# Designing a minibinder against a bacterial glyoxalase

Target, a bacterial glyoxalase: MKKKFDKIDHIAIQVKNVKDSLNWYLKNFKCEEIYSDDTWAFLRFNNTKLALVTNIQHPPHFAILDKKINSNQKNVVKHRDNSISKYISDLDGNFIELIKYED

Starting binder: QTEGNLVEDLIIAIAEVLGIPFWEIWMAVQLNDEAFDVFAEMGKLYASGKKKKILEYMKSPEAQKVRKQPEFQEVFDAAEEFAKQ

A model of the two together, with the target as the first chain:
């Protein structure tokens, strides 16, 4: 029986300037821009995605795909890409985004 | 629009008054169920254009209970200042 583990959807790191950091990552690594604007960017790597976020908008975090969250839950936010998510913290205060993409 | 989105909109306005990163307030509210319920109610009033009702709601027992917590005192002071504008 194949064990089914949770999937990390992405890792998010804080950057000072989204465009400058995006260009740096595209130059230095084999990755692909999925999305960008002035406040954040999303890069695809083989095994996960990297979000570049400003320190005003988001904390550093990683995201886990969670099929069980829904729009009726009180802490859930809907995003422009039609994903929904909410945050939890671990025992040490690290932030984890529980995220679901809606078709 | 989710309740989370309504709270998000209100906290953006509060963060501007305080001059601190939006996510600091946002995470504090998200991770405290009592605070979330209070900010969700204020967020609904804000979205409805009912700023004066935010001031009335802040007098409620549940809002005052959250306001007494040290991490929310400045946030409530800023929300009150915003709501008076």
């Amino acid at each position: 029986m194949k064990k089914k583990f949770d999937k990390i959807d992405h890792i998010a790191i804080q950057v000072k300037n989204v465009k400058d950091s995006l260009n740096w990552y595209l130059k230095n690594f084999k990755c692909e821009e999925i999305y960008s604007d002035d406040t954040w960017a999303f890069l695809r790597f083989n095994n996960t995605k990297l979000a570049l976020v400003t320190n005003i908008q988001h904390p550093p975090h990683f995201a886990i795909l969670d099929k069980k969250i829904n729009s009726n839950q009180k802490n859930v936010v809907k995003h422009r890409d039609n994903s929904i998510s909410k945050y939890i913290s671990d025992l040490d205060g690290n932030f984890i985004e529980l995220i679901k993409y809606e078709d | 629009q989710t309740e989370g989105n309504l709270v998000e909109d209100l906290i953006i306005a509060i963060a501007e008054v305080l001059g601190i990163p939006f996510w600091e307030i946002w995470m504090a509210v998200q991770l405290n169920d009592e605070a979330f319920d209070v900010f969700a109610e204020m967020g609904k009033l804000y979205a409805s254009g009912k700023k004066k009702k935010i001031l009335e709601y802040m007098k409620s027992p549940e809002a005052q209970k959250v306001r007494k917590q040290p991490e929310f005192q400045e946030v409530f002071d800023a929300a009150e200042e915003f709501a008076k504008q």

All structures and outcomes here are computed rather than measured, and may not reflect real binding.

## 1. Positions 8, 22 and 69

What is modeled here is arginine in place of Glu8, glutamine in place of Phe22 and asparagine in place of Gln69, and together they appear to enhance binding. Arg8 grazes target Val77, as the glutamate did, and now His79 too. Gln22 keeps the backbone hydrogen bond to target Ile56 and the contact with Gln57, and adds packing against Ile56. Position 69 stays off the interface, while binder Gln30 gains contacts with target Asn75 and Tyr87. No single change can take the credit, and all three carry forward.

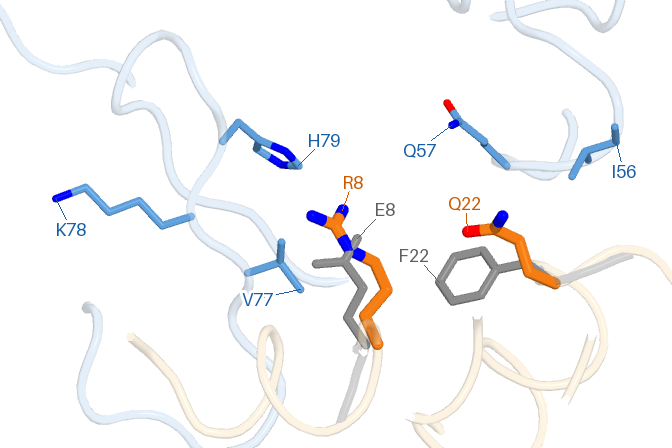
Glutamine in place of Phe22 and arginine in place of Glu8 near target Ile56, Gln57, Val77 and His79, with old side chains gray, new ones orange and target residues blue. The close-ups each come from a single predicted structure, whose polar contacts are dashed; the description keeps to bonds found in a majority of the models.

## 2. Position 27

Relative to the running best, phenylalanine in place of Met27 makes for a poorer predicted binder. The methionine, in helix 2, rests against target Pro59, Tyr87 and Phe95, whereas the variant cannot be placed reliably. A flexible chain may fit among these rings better than a rigid, bulkier one. Met27 stays.

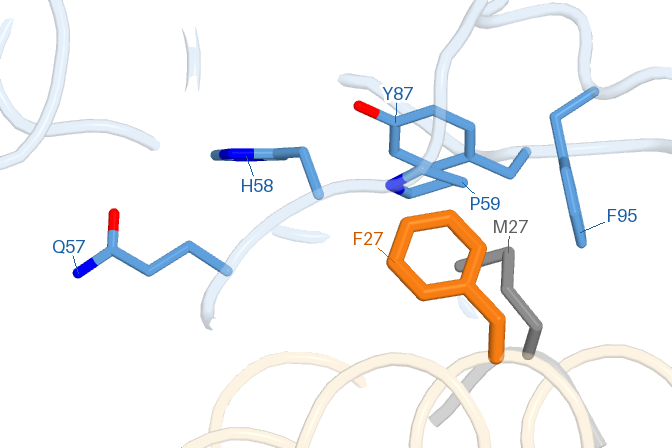
Phenylalanine in place of Met27, with target Pro59, Tyr87 and Phe95.

## 3. Positions 18 and 20

The variant with glutamate in place of Leu18 and leucine in place of Ile20 is predicted to bind the target better. Neither position makes lasting contact before or after, so the effect is probably indirect. Binder Trp23 gains target Pro60, and binder Trp26 moves from target Val77 to Tyr87. Binder Thr2 and Gln22 lose their packing with target Ser71 and Gln57, respectively. Both changes are kept.

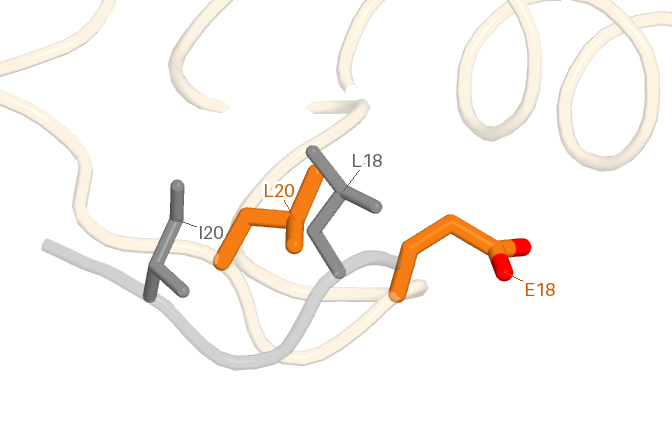
Glutamate in place of Leu18 and leucine in place of Ile20, with no target residue close enough to draw.

## 4. Positions 24, 30 and 50

The form with glutamine in place of Glu24, aspartate in place of Gln30 and aspartate in place of Lys50 performs better than the running best in the prediction. Gln24 now brushes target Asn55, and position 50 stays out of contact. The shorter Asp30 still lies against target Asn75 but lacks the glutamine's hydrogen bonds to Asn75 and Tyr87. Binder Arg8 settles onto target Val77, and binder Trp26 onto Pro59, which may compensate. All three changes carry forward.

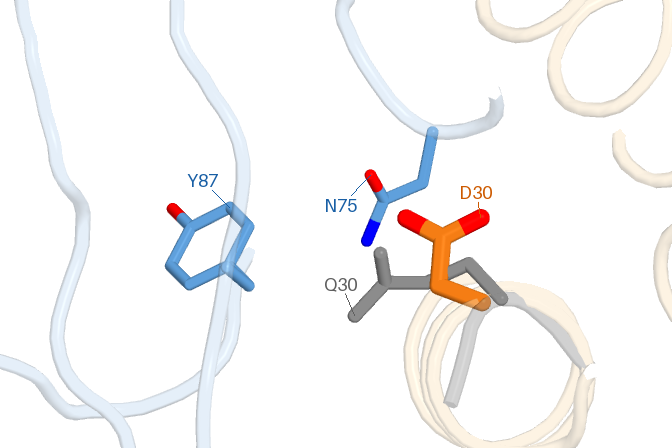
Aspartate in place of Gln30, with target Asn75 and Tyr87.

## 5. Positions 8, 30 and 36

In this model, leucine in place of Arg8, glutamine in place of Asp30 and glutamine in place of Phe36 appear to leave the binder much worse at binding. The original residues lie against target Val77, Asn75 and the Lys74–Asn75 pair, respectively, and the variant has no dependable pose. Earlier designs tolerated Gln30, so suspicion falls more on the other two changes. None is kept.

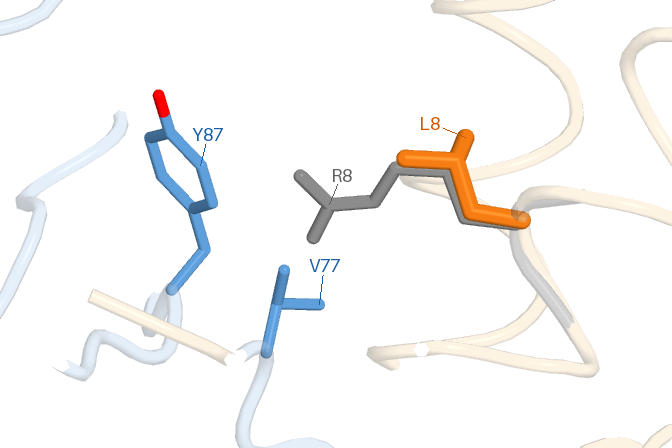
Leucine in place of Arg8, overlaid on the earlier pose, with target Val77 and Tyr87.

## 6. Positions 3, 26 and 37

Modeled here are lysine in place of Glu3, glutamate in place of Trp26 and glutamate in place of Asp37, which appear to impair binding severely. No clear binding mode emerges. Trp26 covered target Pro59 and Tyr87, a surface poorly suited to a carboxylate. Glu3 grazed target Lys74 and Asp37 formed a salt bridge with it, so a new positive charge or a longer acid could also hurt. The set is dropped.

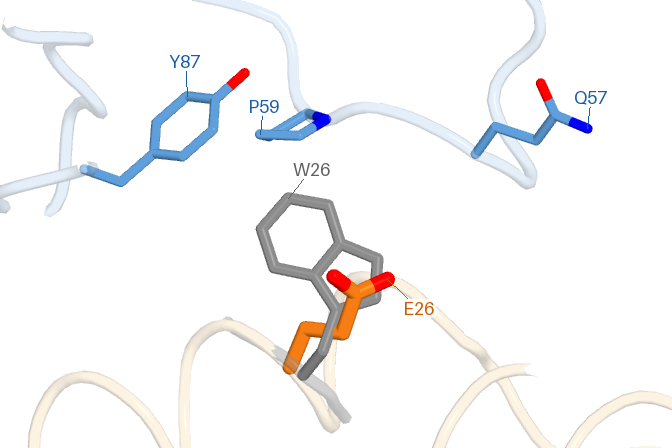
Glutamate in place of Trp26, with target Gln57, Pro59 and Tyr87.

## 7. Positions 8, 27 and 36

Relative to the running best, glutamine in place of Arg8, proline in place of Met27 and tyrosine in place of Phe36 give a far poorer predicted binder. Its position on the target is uncertain. Proline probably disturbs helix 2 while removing the methionine's reach to target Pro59, Tyr87 and Phe95, although the other changes also alter contacting residues. All are discarded.

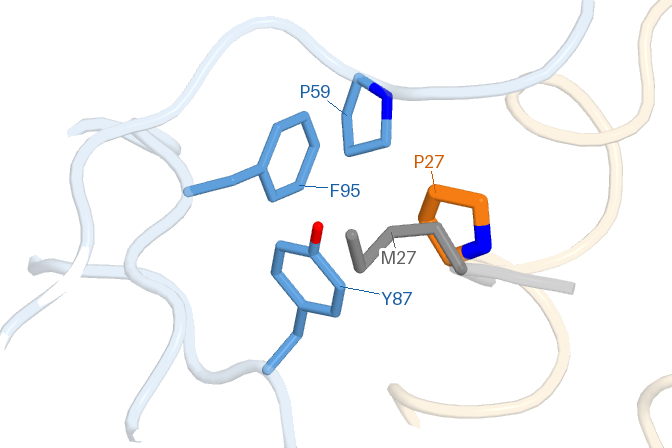
Proline in place of Met27, overlaid on the earlier pose, with target Pro59, Tyr87 and Phe95.

## 8. Positions 4 and 33

The variant with isoleucine in place of Gly4 and tryptophan in place of Asp33 is expected to bind far worse. Gly4 hydrogen-bonds backbone to backbone with target Lys74, which Asp33 only skims. The variant finds no convincing pose, perhaps because it adds bulk where the chains come close. Neither change is kept.

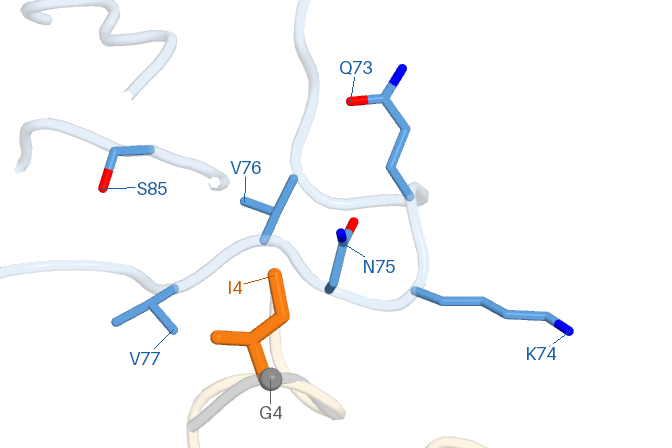
Isoleucine in place of Gly4, overlaid on the earlier pose, with target Lys74, Asn75, Val76 and Val77.

## 9. Positions 4, 5 and 65

The form with serine in place of Gly4, aspartate in place of Asn5 and alanine in place of Lys65 is predicted to perform far worse than the running best. It cannot be docked with confidence. Asn5 touches target Val77 and hydrogen-bonds to the backbone of Lys78, and aspartate lacks its donor group. Serine may also crowd position 4, while Lys65 has no lasting target contact. The set is rejected.

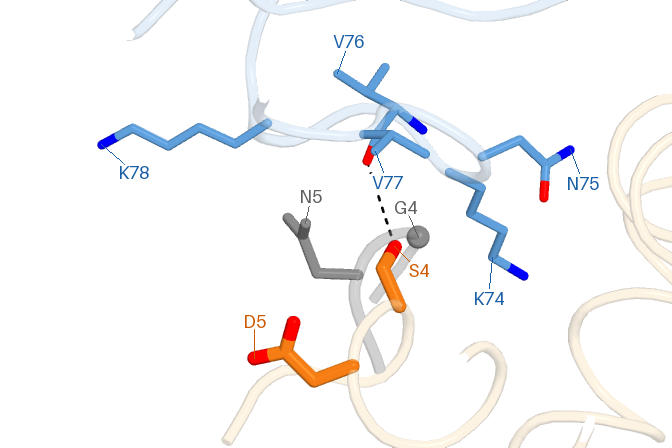
Serine in place of Gly4 and aspartate in place of Asn5, with target residues Lys74 to Lys78.

## 10. Position 3

In this model, alanine in place of Glu3 appears to leave the binder worse at binding. Either residue only grazes target Lys74, but binder Thr2 loses its packing with target Val76, and binder Asp30 with Asn75. The glutamate may help through attraction to the lysine. Glu3 stays.

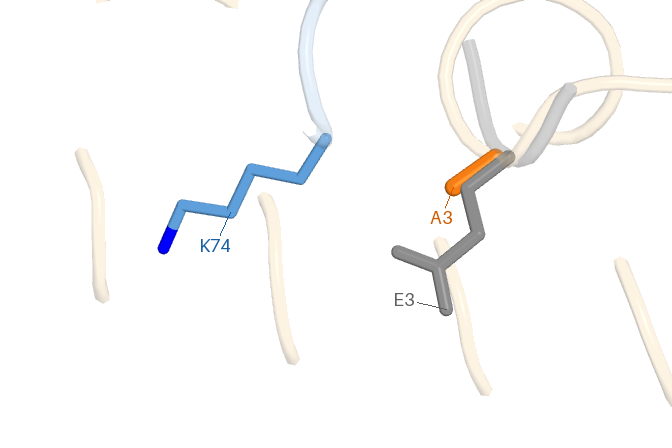
Alanine in place of Glu3, with target Lys74.

## 11. Position 17

What is modeled next is lysine in place of Val17, and it appears to enhance binding. Neither side chain in this helix 1 position makes lasting target contact, and binder Thr2 loses its packing with target Val76, so the contacts do not explain the gain. Lys17 carries forward.

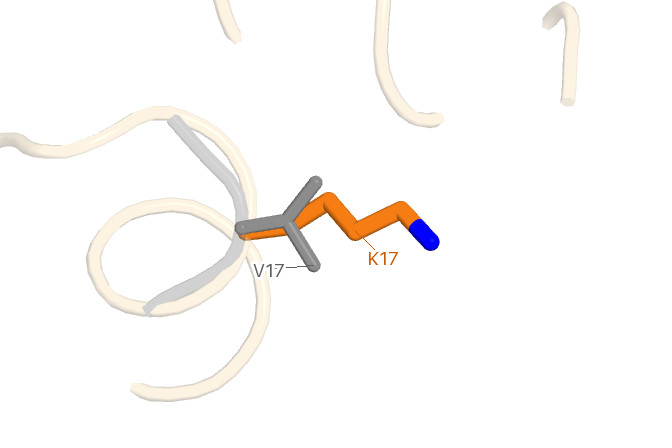
Lysine in place of Val17, with no target residue close enough to draw.

## 12. Positions 8, 27 and 31

Relative to the running best, proline in place of Arg8, leucine in place of Met27 and phenylalanine in place of Leu31 make a much poorer predicted binder. No reliable pose remains. Met27 and Leu31 share target Phe95, with Leu31 also against Ile88, and their replacements may be the wrong shape despite being hydrophobic. Proline could separately distort helix 1. None is kept.

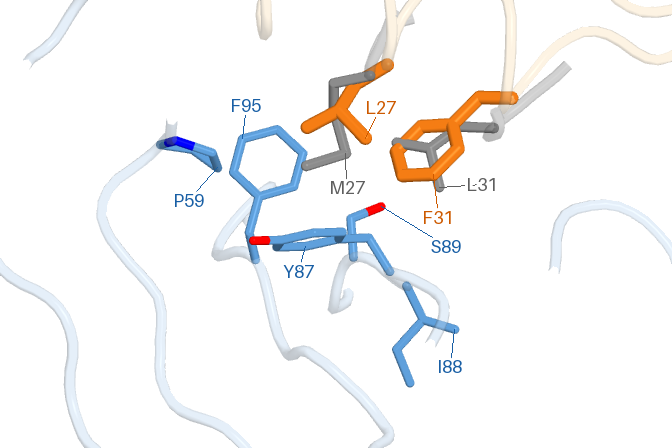
Phenylalanine in place of Leu31 and leucine in place of Met27, with target Pro59, Tyr87, Ile88 and Phe95.

## 13. Positions 27, 31 and 36

The variant with isoleucine in place of Met27, arginine in place of Leu31 and glutamine in place of Phe36 binds far worse in the prediction, with no settled pose. Arginine would bring a charge against the nonpolar target Ile88 and Phe95. Branched isoleucine may fit poorly beside them, and glutamine removes the ring from target Lys74 and Asn75. All three are dropped.

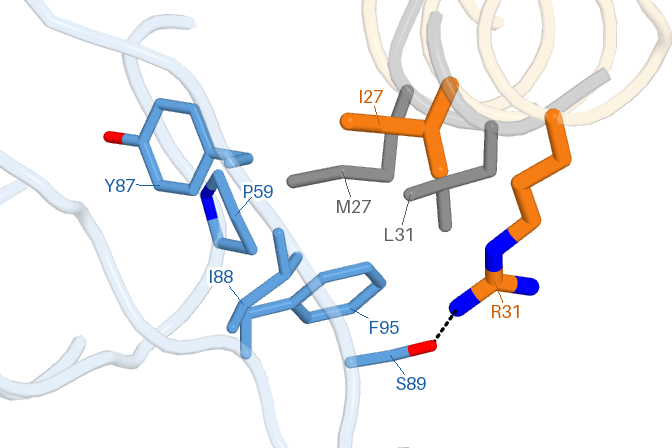
Isoleucine in place of Met27 and arginine in place of Leu31, with target Pro59, Tyr87, Ile88 and Phe95.

## 14. Positions 24 and 36

The form with aspartate in place of Gln24 and leucine in place of Phe36 is computed to perform far worse than the running best. Its placement is unresolved. Gln24 merely brushes target Asn55, so losing the flat ring against target Lys74 and Asn75 seems the likelier cause, though it is not tested alone. Both changes are discarded.

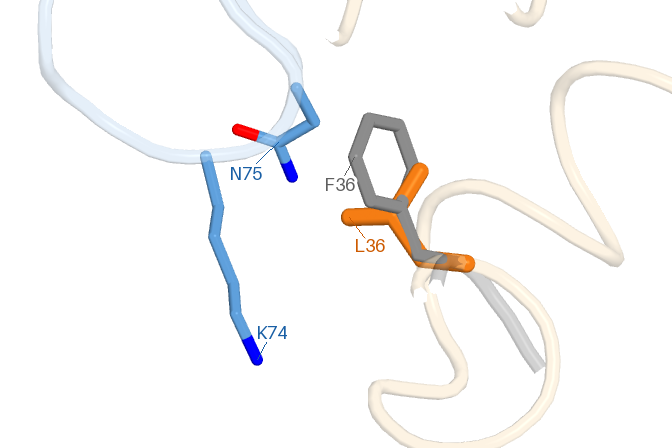
Leucine in place of Phe36, with target Lys74 and Asn75.

## 15. Position 4

In this model, isoleucine in place of Gly4 appears to leave the binder much worse at binding, with no trustworthy pose. This change alone is therefore enough to account for trial 8. The backbone hydrogen bond to target Lys74 probably needs a close approach that a branched side chain blocks. Gly4 stays.

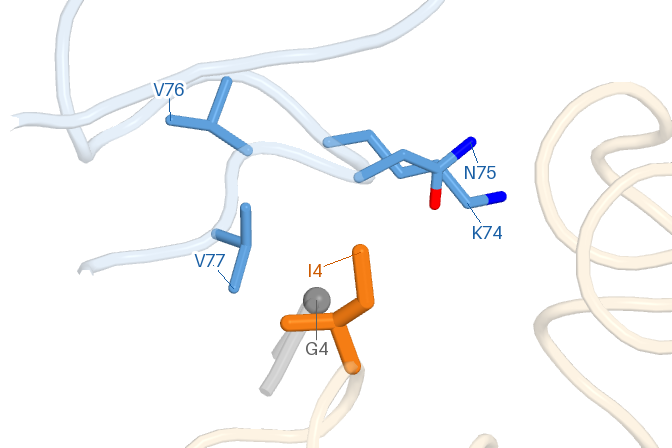
Isoleucine in place of Gly4, with target Lys74, Asn75, Val76 and Val77.

## 16. Position 36

Modeled here is histidine in place of Phe36, and it appears to leave binding about the same. Histidine keeps the packing against target Lys74 and Asn75 and adds a hydrogen bond to the Asn75 backbone, suggesting that a polar ring can also serve. Binder Thr2 and Leu31 gain target Ser71 and Ser89, respectively, while binder Trp23 loses its hydrogen bond to target His58. Phe36 is retained.

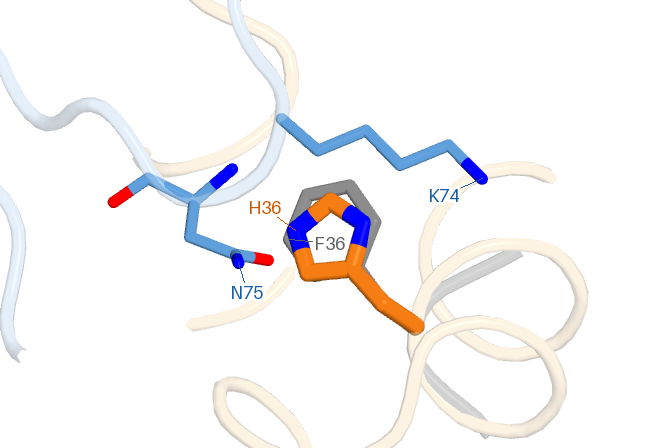
Histidine in place of Phe36, with target Lys74 and Asn75.

## 17. Positions 3, 8 and 27

Relative to the running best, glutamine in place of Glu3, lysine in place of Arg8 and glutamine in place of Met27 yield a far poorer predicted binder. It lacks a well-defined pose. Gln27 is close to methionine in length but would put a polar amide against target Pro59, Tyr87 and Phe95. Losing the acid near target Lys74 or the arginine on Val77 may contribute. None is kept.

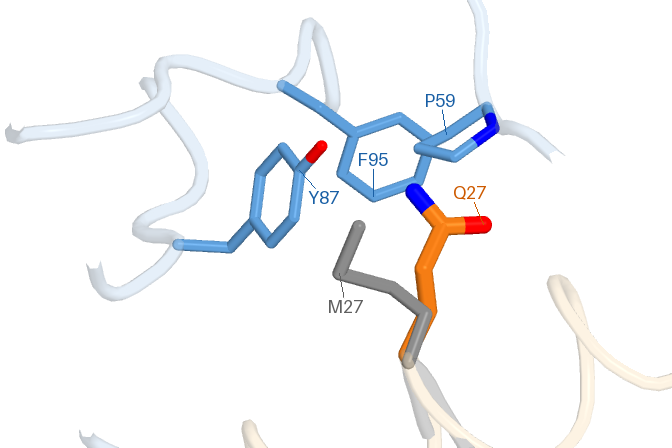
Glutamine in place of Met27, overlaid on the earlier pose, with target Pro59, Tyr87 and Phe95.

## 18. Positions 23, 27 and 37

The variant with valine in place of Trp23, leucine in place of Met27 and tryptophan in place of Asp37 is expected to bind far worse. It cannot be positioned reliably. Trp23 lies along the target loop from Asn55 to Pro60 and reaches Phe95, a span valine could hardly cover. The other changes reshape neighboring packing and remove the acid paired with target Lys74. The set is rejected.

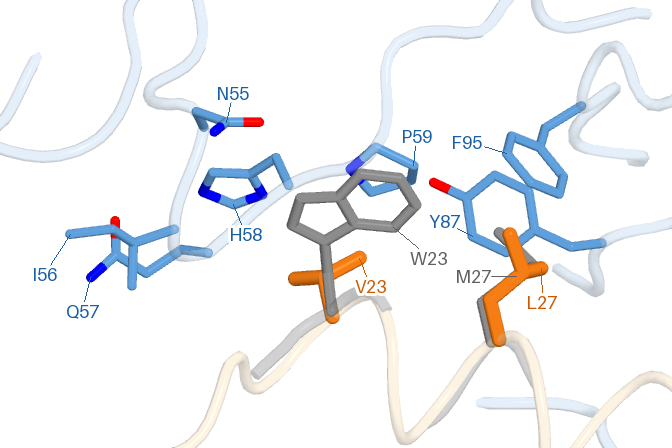
Valine in place of Trp23 and leucine in place of Met27, overlaid on the earlier pose, with target Asn55 to Pro59, Tyr87 and Phe95.

## 19. Positions 8 and 36

The form with proline in place of Arg8 and tyrosine in place of Phe36 is predicted to perform far worse than the running best, without a credible pose. Proline may break helix 1 where Arg8 meets target Val77, or tyrosine's hydroxyl may not fit beside target Lys74 and Asn75. The two effects cannot be separated, and neither change is kept.

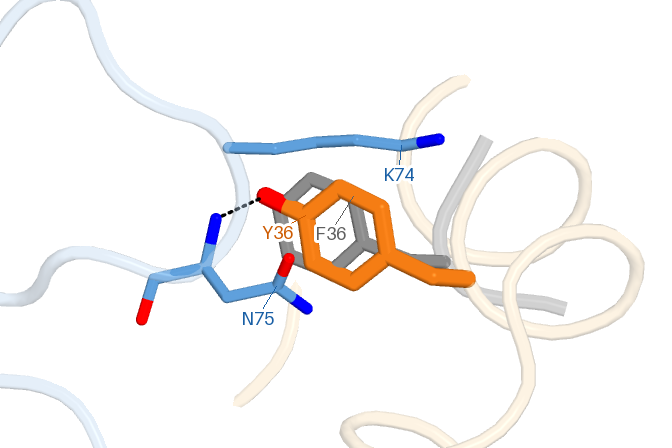
Tyrosine in place of Phe36, with target Lys74 and Asn75.

## The best design

The best design comes from trial 11 and combines the changes of trials 1, 3, 4 and 11. It is predicted to bind far better than the start, and its modeled interface is confident.

Final binder: QTEGNLVRDLIIAIAEKEGLPQWQIWMAVDLNDEAFDVFAEMGKLYASGDKKKILEYMKSPEAQKVRKNPEFQEVFDAAEEFAKQ

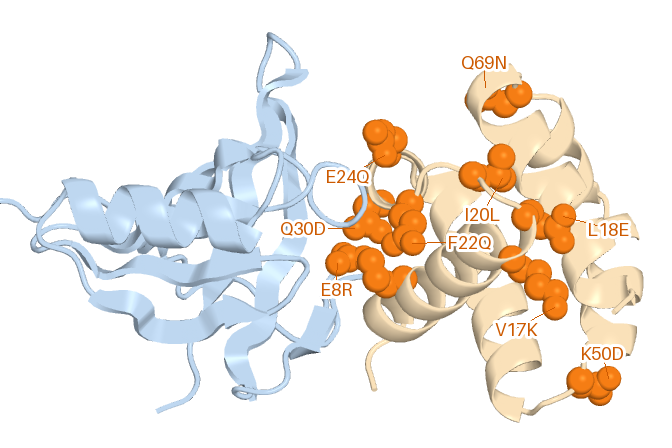
The final complex, with the target pale blue, the binder pale orange and side chains that differ from the start as orange spheres.

## What this target wants from a binder

The predictions favor a hydrophobic face on binder helix 2. Trp23 covers the target's Asn55–Pro60 loop and hydrogen-bonds to its backbone, with Gln22 alongside on target Ile56. Trp26, Met27 and Leu31 fill the surface formed by target Pro59, Tyr87, Ile88 and Phe95. Large aromatics at 23 and 26, flexible methionine at 27 and leucine at 31 are the supported choices, although only position 27 is tested alone.

Along target Lys74 to Lys78, the predictions favor close backbone contact through binder Thr2, Gly4 and Asn5, with Arg8 on target Val77. Binder Asp30 rests on target Asn75 and, in the final model, hydrogen-bonds to it through its backbone. Target Lys74 appears to suit acids at binder positions 3 and 37, and a phenylalanine or histidine ring at 36.

The clearest things to avoid are bulk at binder position 4, phenylalanine at 27 and alanine at 3. Helix prolines and polar or charged residues on the hydrophobic face also look unfavorable, but are only tried in combination. Positions off the interface remain worth exploring, since changes at 17 and at 18 with 20 improve predicted binding without touching the target.